Client: The target is a DUF4287 domain-containing protein from Microbacteriaceae.

Target sequence: MGANSTNWASEPEHPDHAVRERTGHGWDEWVELIDAGPGRNAGHPAIARWVHEQGVDAWWAQAVTVGFERITGLRLPGQMADGTFSVSRSRTLRWAVESLRAAIEDDARRVELIPELTLTPRSRPGVKSPRFDATRGAEPVGVVQLAIDPLAGGRTRLTVTHERLATADDADRWKAWWGDWLAALPEDESAR

Starting minibinder: MSEYFDNKEELRKLVNKYKDKMQDILEDKGVDDFKVFAYIYPKEVDGKKKYFVTYYVFVKKGEDKKLILSVDVFNEEVFKELEEELKQ

Computed backbone of the complex, before any changes:
């Protein structure tokens, strides 16, 4: 039997083994503990605080609370606490980090890479994970973050996070679009 | 008692502005790896549904993620508090 209970509304992001290793309890145990403790109507901050008080570090207390919300149906996949949606996609490339950063930070280069959206810089130049206000034409369509992570072996991971999406349909559409966009990028900065 | 709101949509807009400013402060202070969460949750106050918000700010230190701010206050003093925590 996997981590799954047949009555989970959705899967938590972390497998049962991982949460057990990091927190001392599996998912079904956490559901029972939280229901018997603060209760599922206590709200996210009260539940997270309570989990932390059980000896779980602050980060994992958040992860346990999110997983509890997923299991009990209080949170949909990708759904933020305010009801908006966030999607994230990534791809590992062989671009030098400085080349990818230059392509993202230069306005003309960014327009060539991402013609579908107008991305207006929010972050100062040089930050690791620049954030942009996104518009399509004149319409605001959320916030996009383009995280650039160097990896071993001359590889670079580019992660797109698109936040403040209004509906699940919008989230599905943008997630697919970003996936296609990432897949279409050249493997390295050498144009072929 | 934490600050609360009648209209969730108006609160969401204000929350987004506050998150943006917190992220700007973090970036201005040279913090490269952080997460800002804002949780909007309902509670009944005097028989009416009201909305509250709690903010969490995590900063990566080495391999660990450390909580540096957890507040349920929705006013501009939160930015001063964040700046003070970043001095540690």
């Amino acid at each position: 039997m996997g981590a799954n209970s047949t009555n989970w509304a959705s899967e938590p992001e972390h497998p049962d083994h991982a949460v057990r290793e990091r927190t001392g309890h599996g998912w079904d145990e956490w559901v029972e503990l939280i229901d018997a403790g603060p209760g599922r109507n206590a709200g996210h901050p009260a539940i997270a605080r309570w989990v932390h008080e059980q000896g779980v570090d602050a980060w994992w207390a958040q992860a346990v609370t999110v997983g509890f919300e997923r299991i009990t149906g209080l949170r949909l996949p990708g759904q933020m606490a305010d009801g908006t949606f966030s999607v994230s996609r990534s791809r590992t490339l062989r671009w030098a980090v400085e080349s990818l950063r230059a392509a993202i930070e230069d306005d003309a280069r960014r327009v060539e890479l991402i013609p579908e959206l107008t991305l207006t810089p929010r972050s100062r130049p040089g930050v690791k994970s620049p954030r942009f206000d996104a518009t399509r034409g004149a319409e605001p369509v959320g916030v996009v973050q383009l995280a650039i992570d160097p990896l071993a072996g001359g590889r670079t991971r580019l992660t797109v996070t698109h936040e403040r999406l209004a509906t699940a349909d919008d989230a599905d559409r943008w997630k697919a679009w970003w996936g296609d966009w990432l897949a279409a990028l050249p493997e390295d900065e050498s144009a072929r | 008692m934490s600050e609360y709101f009648d209209n969730k949509e108006e609160l969401r807009k204000l929350v987004n502005k506050y998150k943006d400013k917190m992220q700007d402060i973090l970036e201005d202070k040279g913090v490269d790896d952080f997460k800002v969460f804002a949780y909007i949750y309902p509670k009944e106050v005097d028989g009416k549904k009201k909305y509250f918000v709690t903010y969490y700010v995590f900063v990566k230190k080495g391999e660990d993620k450390k909580l540096i701010l957890s507040v349920d206050v929705f006013n501009e003093e939160v930015f001063k508090e964040l700046e003070e925590e970043l001095k540690q």

Consultant: All structures and outcomes here are computed rather than measured, with each change in binding reflecting how a prediction model judges that variant's interface.

Client: The first round changes binder Lys35 to Val. The lysine, in the first strand, rests against target Trp59.

Consultant: The modelled interface is essentially unchanged, so the starting design stays. Valine still touches Trp59, which suggests this contact needs no positive charge.

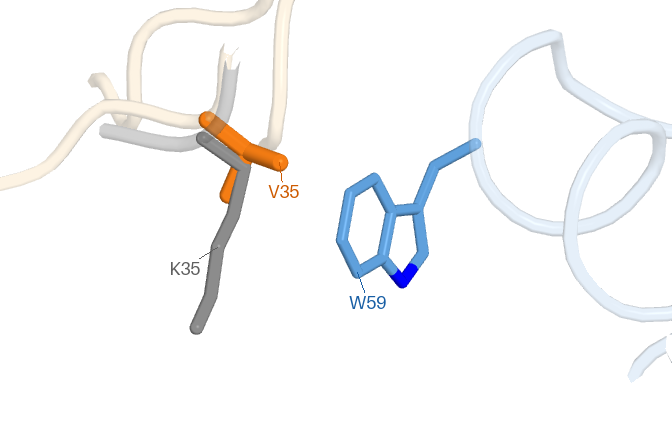
Lys35 to Val beside target Trp59, with the old side chain gray, the new one orange and target residues blue. Here and below, any dashes link polar atoms that lie close in one sampled model; the text counts only contacts that most of the models share.

Client: What about Phe52 to Leu with Lys65 to Met? Phe52, in the second strand, has no lasting target contact; Lys65, in the third, lies against target Trp59.

Consultant: The modelled interface improves, and both mutations enter the best design so far. Leu52 makes no lasting contact either, while Met65 keeps the one with Trp59. An uncharged, flexible chain may suit that aromatic ring, though the pairing hides which mutation helps.

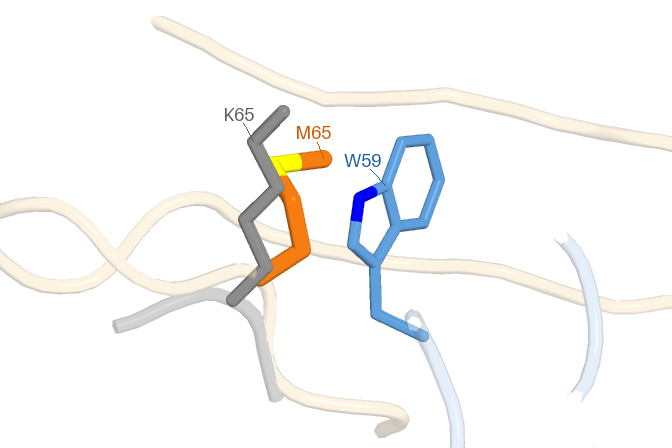
Lys65 to Met beside target Trp59.

Client: Next come Glu27 to Ala and Asp33 to Asn. Glu27, in the first helix, hydrogen-bonds to target Ser123, touches Val127 and salt-bridges Arg131. Asp33, in a loop, pairs with target Lys128.

Consultant: The modelled interface deteriorates, and neither is kept. Ala27 only grazes Val127, and Asn33 loses hold of Lys128. Removing negative charge opposite a basic surface is the likely cost, but either mutation could be responsible.

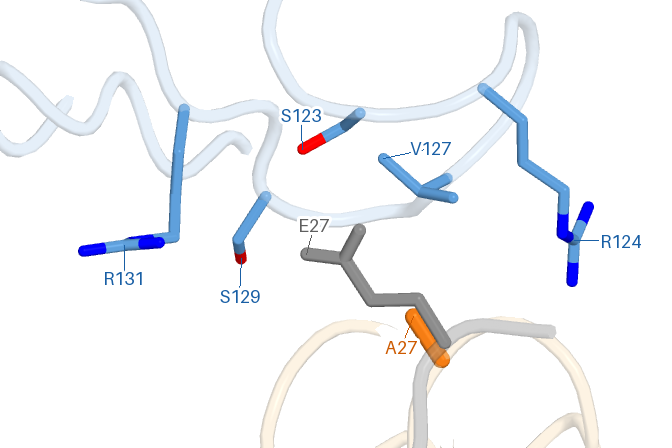
Glu27 to Ala with target Ser123, Arg124, Val127, Ser129 and Arg131.

Client: And Val15 to Ala? That valine, in the first helix, has no persistent contact with the target.

Consultant: This improves the modelled interface and is carried forward. Alanine has no such contact either, but a backbone hydrogen bond appears between binder Ile40 and target Ala81. Alanine favors helices and might let the fold settle differently; its own contacts don't explain the gain.

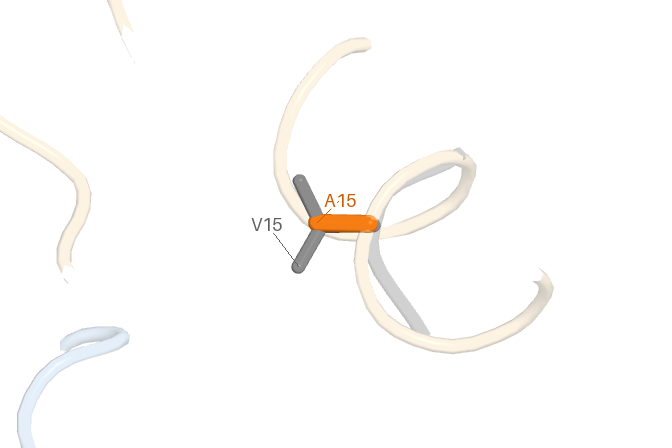
Val15 to Ala, with no target residue near enough to draw.

Client: How does Tyr41 to Trp fare? The tyrosine sits in the first strand, against target Pro45.

Consultant: The modelled interface improves, so Trp41 joins the best design so far. It covers target Gly43 as well as Pro45, and the broader ring probably suits the exposed backbone and proline there. Hydrogen bonds also form from binder Asn16 to target Asp82 and from binder Tyr39 to target Arg75.

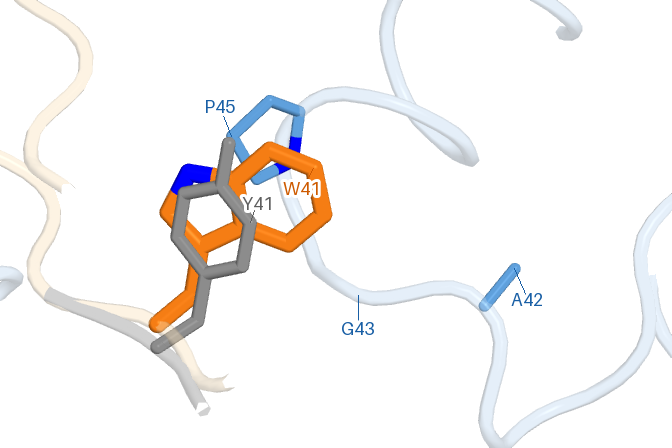
Tyr41 to Trp with target Ala42, Gly43 and Pro45.

Client: Now Asn16 to Arg, in the first helix. The asparagine hydrogen-bonds to target Asp82 and touches Arg164.

Consultant: There is no real change in the modelled interface, and Asn16 stays. Arginine makes a salt bridge with Asp82 but also brings positive charge close to Arg164. Attraction and repulsion may cancel.

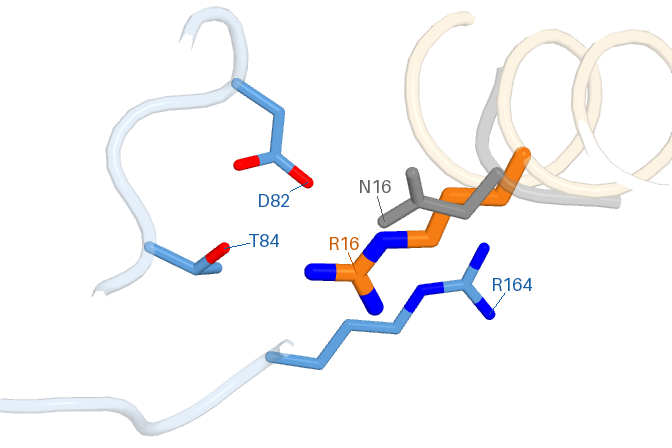
Asn16 to Arg with target Asp82, Thr84 and Arg164.

Client: What if Glu27 goes to Lys, with nothing else changed? Its partners are target Ser123, Val127 and Arg131.

Consultant: The modelled interface deteriorates sharply, so the glutamate remains. Lysine finds no stable partner, the binder repositions, and binder Asp28 loses its salt bridge to target Arg124. A positive charge is probably repelled by these arginines, consistent with the setback in the round containing Ala27.

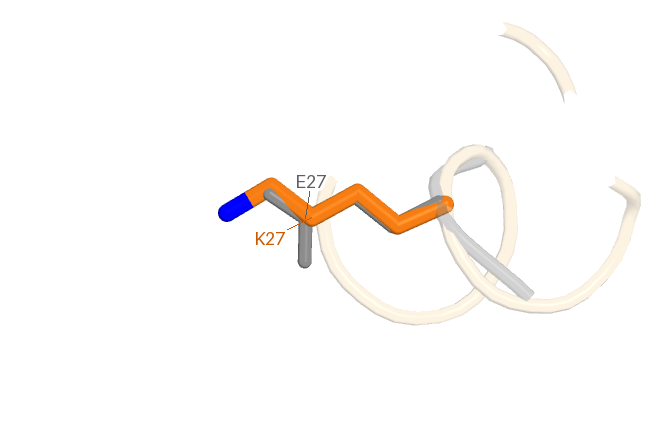
Glu27 to Lys, with the old binder overlaid on the new pose and no target residue near enough to draw.

Client: The next round takes Arg12 to Phe. This arginine, in the first helix, leans on target Asp82.

Consultant: The modelled interface holds level, and the mutation is set aside. Phenylalanine touches target Asp82 and Thr84, while binder Asn16 loses its hydrogen bond to Asp82. Positive charge seems dispensable at position 12, even beside an aspartate.

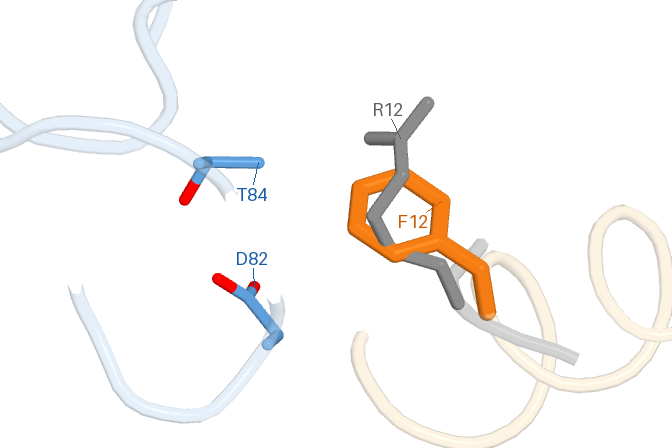
Arg12 to Phe with target Asp82 and Thr84.

Client: And Gln23 to Asn? The glutamine extends from the first helix to lie along target Arg131.

Consultant: A large deterioration of the modelled interface follows, and Gln23 stays. Asparagine still touches Arg131, but binder Tyr39 loses target Arg75 and binder Trp41 loses target Gly43. The shorter side chain may meet the arginine only by disturbing the fit elsewhere.

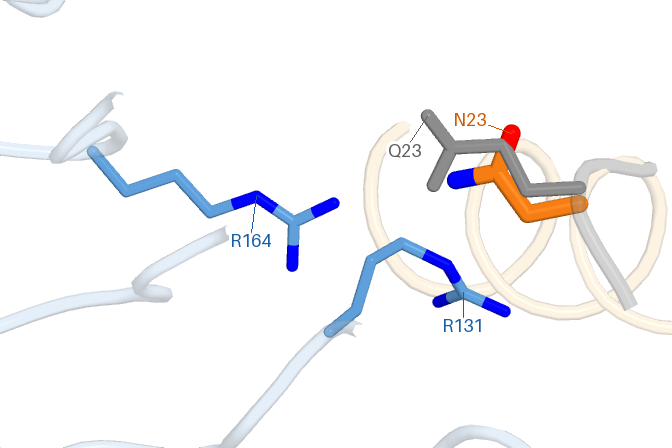
Gln23 to Asn with target Arg131 and Arg164.

Client: Take Asp24 to Trp with Tyr39 to Gln. Asp24, in the first helix, salt-bridges target Arg131. Tyr39, in the first strand, hydrogen-bonds to target His44 and Arg75 and nestles against His44 and Ala81.

Consultant: Together they make the modelled interface deteriorate badly, and both are dropped. Trp24 trades the salt bridge for a hydrogen bond to the backbone of target Arg122. Gln39 bonds to target His44 and Gln62 but lacks the ring's snug fit and the link to Arg75. Either loss could matter.

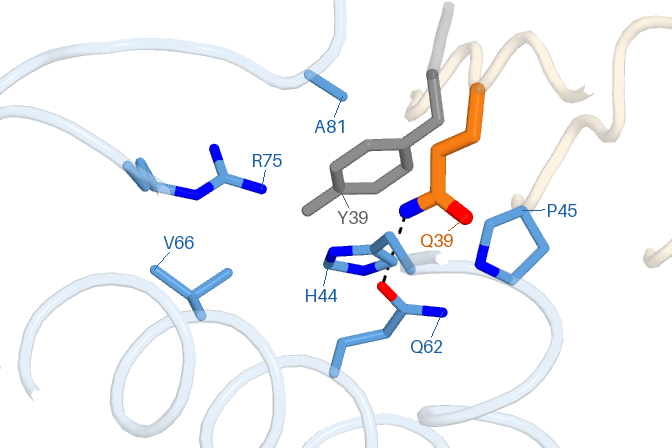
Tyr39 to Gln with target His44, Pro45, Gln62, Val66, Arg75 and Ala81.

Client: What about Asp20 to Trp plus Asp28 to His, both in the first helix? Asp20 forms salt bridges with target Arg122 and Arg164, and Asp28 with target Arg124.

Consultant: The modelled interface deteriorates heavily, so both aspartates stay. Trp20 merely rests against Arg164, and His28 makes a backbone hydrogen bond to Arg124. The lost charge pairing is the likely cause, though I can't divide it between the positions.

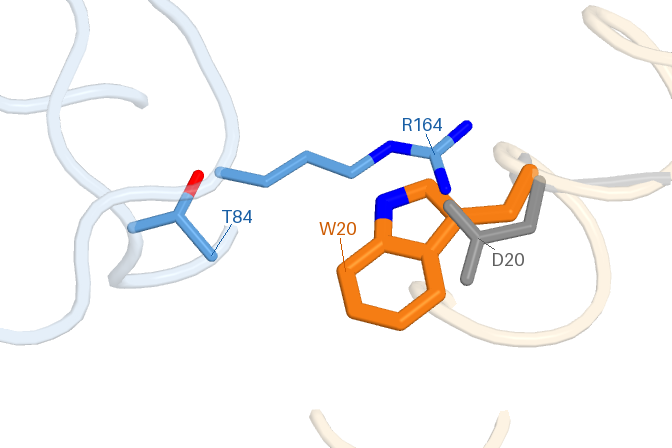
Asp20 to Trp with target Thr84 and Arg164, the old binder overlaid on the new pose.

Client: Then Leu67 to Tyr, in the third strand, where leucine touches target Ala58.

Consultant: That brings a steep deterioration in the modelled interface, and leucine is retained. Tyrosine still meets Ala58, but the contacts of binder Tyr39 with target Arg75 and binder Trp41 with target Gly43 disappear. Perhaps the ring is too bulky and nudges the sheet out of place.

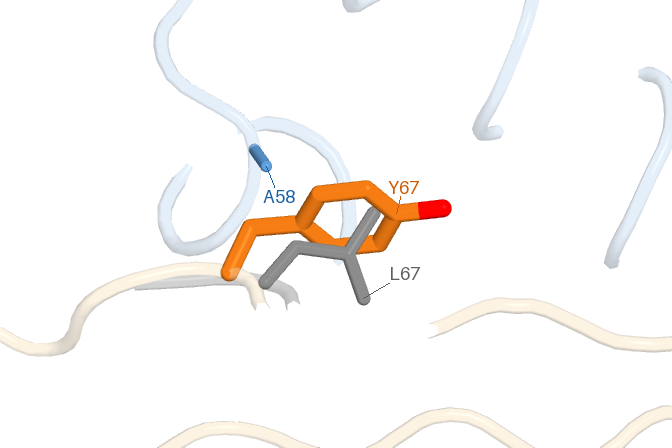
Leu67 to Tyr beside target Ala58.

Client: How about Met65 to Leu? The methionine lies against target Trp59.

Consultant: The modelled interface deteriorates, leaving Met65 in place. Leucine keeps the Trp59 contact, but binder Tyr56 loses target Pro45, and binder Tyr39 switches a hydrogen bond from target Arg75 to Gln62. Hydrophobicity alone seems insufficient; an unbranched chain may fit the ring better.

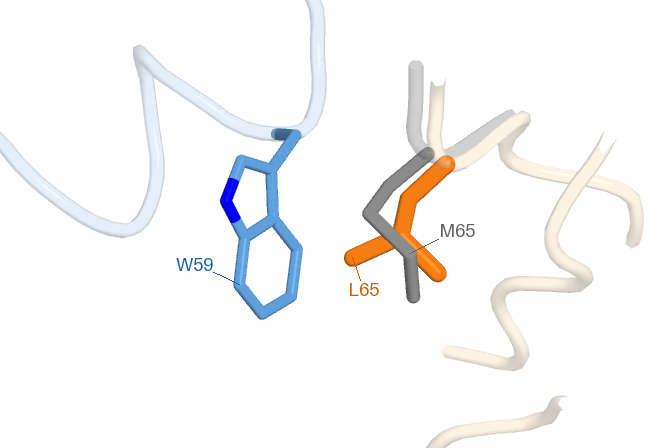
Met65 to Leu beside target Trp59.

Client: Now Gln23 to Asp, again replacing the glutamine alongside target Arg131.

Consultant: The modelled interface deteriorates markedly, and the mutation is discarded. Aspartate does gain a salt bridge to Arg131, yet binder Trp41 loses target Gly43 and binder Tyr56 loses target Pro45. Asparagine and aspartate are both shorter than glutamine, so reach probably matters more here than charge.

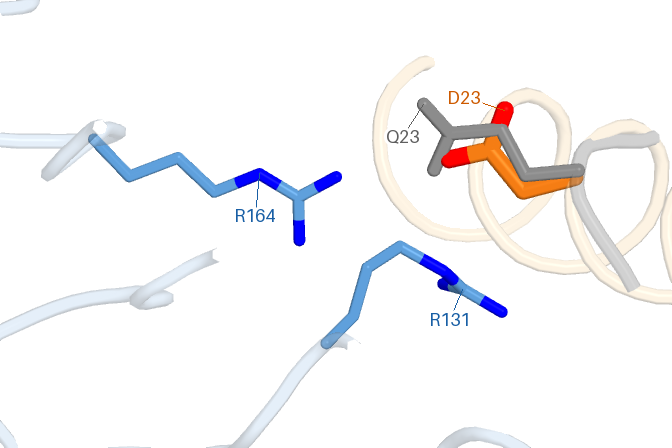
Gln23 to Asp with target Arg131 and Arg164.

Client: What happens with Asp28 to Gly and Tyr39 to Arg? Asp28 pairs with target Arg124, while Tyr39 engages target His44, Arg75 and Ala81.

Consultant: The modelled interface suffers a large deterioration; neither goes forward. Gly28 hardly reaches Arg124, and glycine tends to loosen helices. Arg39 touches His44 and Ala81 and bonds to target Gln62, but sets its positive charge near Arg75. Both changes could plausibly hurt.

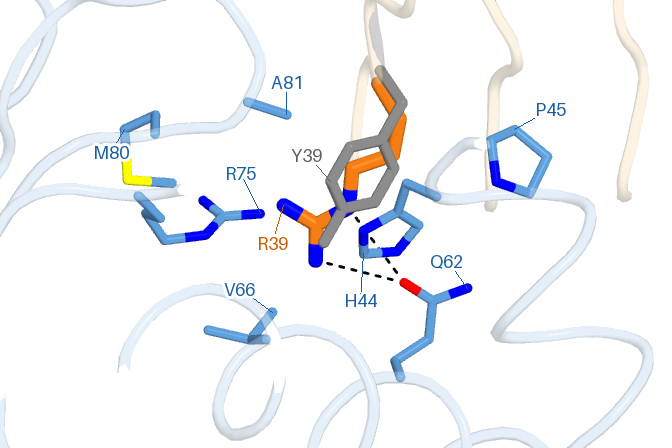
Tyr39 to Arg with target His44, Pro45, Gln62, Val66, Arg75, Met80 and Ala81.

Client: Next are Asp32 to Glu and Phe58 to His. Asp32, in a loop, touches target Lys128. Phe58, in the second strand, sits against target Ala58, Trp59 and Gln62.

Consultant: The modelled interface deteriorates greatly, and the pair is dropped. Glu32 still touches Lys128. His58 hydrogen-bonds to Trp59 but leaves Ala58, and binder Lys35 and Phe37 both lose Trp59. I suspect the polar ring unsettles this hydrophobic patch, although it isn't tested alone.

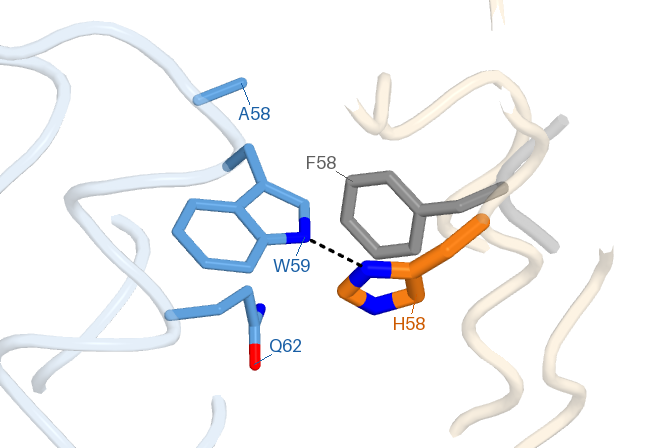
Phe58 to His with target Ala58, Trp59 and Gln62.

Client: And Arg12 to Leu with Asp33 to Trp? Arg12 touches target Asp82, and Asp33 salt-bridges target Lys128.

Consultant: The modelled interface stays about the same, as does the best design so far. Leu12 still touches Asp82. Trp33 gives up Lys128 for target Trp59, which binder Lys35 no longer contacts. The aromatic contact may offset the lost salt bridge, or that bridge may matter little.

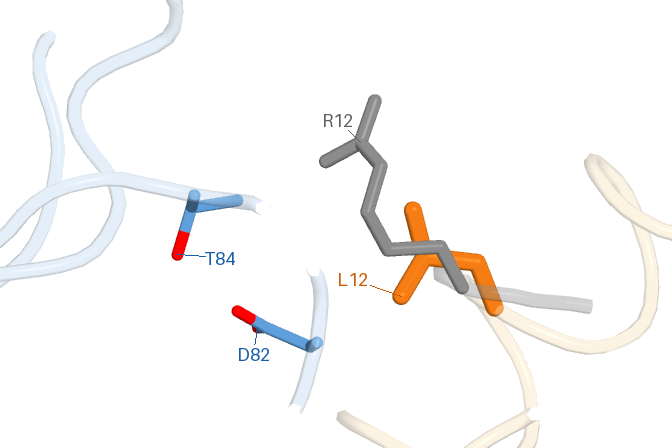
Arg12 to Leu with target Asp82 and Thr84.

Client: What about Phe37 to Asp? The phenylalanine, in the first strand, lies against target Trp59.

Consultant: The modelled interface improves, and Asp37 is kept. It touches target Ala81 instead of Trp59. Binder Tyr39 gains target Pro45, and binder Asp72 forms a salt bridge with target Arg49, but both also appear in rounds without improvement. A smaller residue may let the strand seat better; the contacts don't settle the reason.

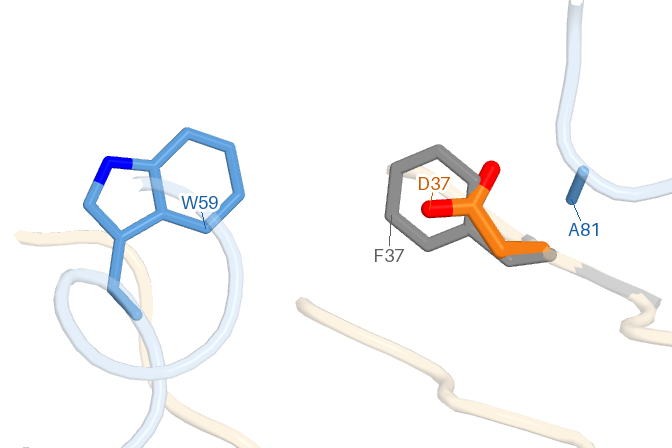
Phe37 to Asp with target Trp59 and Ala81.

Client: Which design is best overall?

Consultant: The one carrying Val15 to Ala, Phe37 to Asp, Tyr41 to Trp, Phe52 to Leu and Lys65 to Met. Its modelled interface is greatly improved over the start and is predicted with confidence.

Final sequence: MSEYFDNKEELRKLANKYKDKMQDILEDKGVDDFKVDAYIWPKEVDGKKKYLVTYYVFVKKGEDMKLILSVDVFNEEVFKELEEELKQ

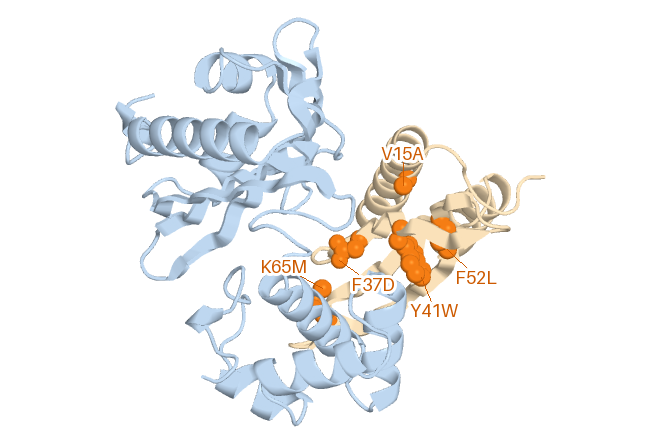
The whole final complex, with the target pale blue, the binder pale orange and side chains that differ from the start as orange spheres.

Client: So what does this target want from a binder?

Consultant: The predictions favor an acidic helix face opposite target Arg122, Arg124, Arg131 and Arg164. Binder Glu27 has the clearest support; Asp20, Asp24 and Asp28 look valuable too, though they change only in paired mutations. Binder position 23 prefers glutamine's length, while positions 12 and 16 tolerate some substitution.

On the binder's sheet, they favor broad Trp41 over target Gly43 and Pro45, and probably Tyr39 linking target His44 and Arg75. Around target Ala58 and Trp59, they favor well-fitted hydrophobic side chains: binder Met65, Leu67 and probably Phe58. Nearby, small, polar Asp37 does better than phenylalanine, and away from the contacts, Ala15 does better than valine.

The predictions argue against positive charge at binder position 27, shortening Gln23, branched leucine at 65 and bulky tyrosine at 67. They also discourage trading the helix's acids for bulky side chains, or adding a salt bridge at the expense of the surrounding fit.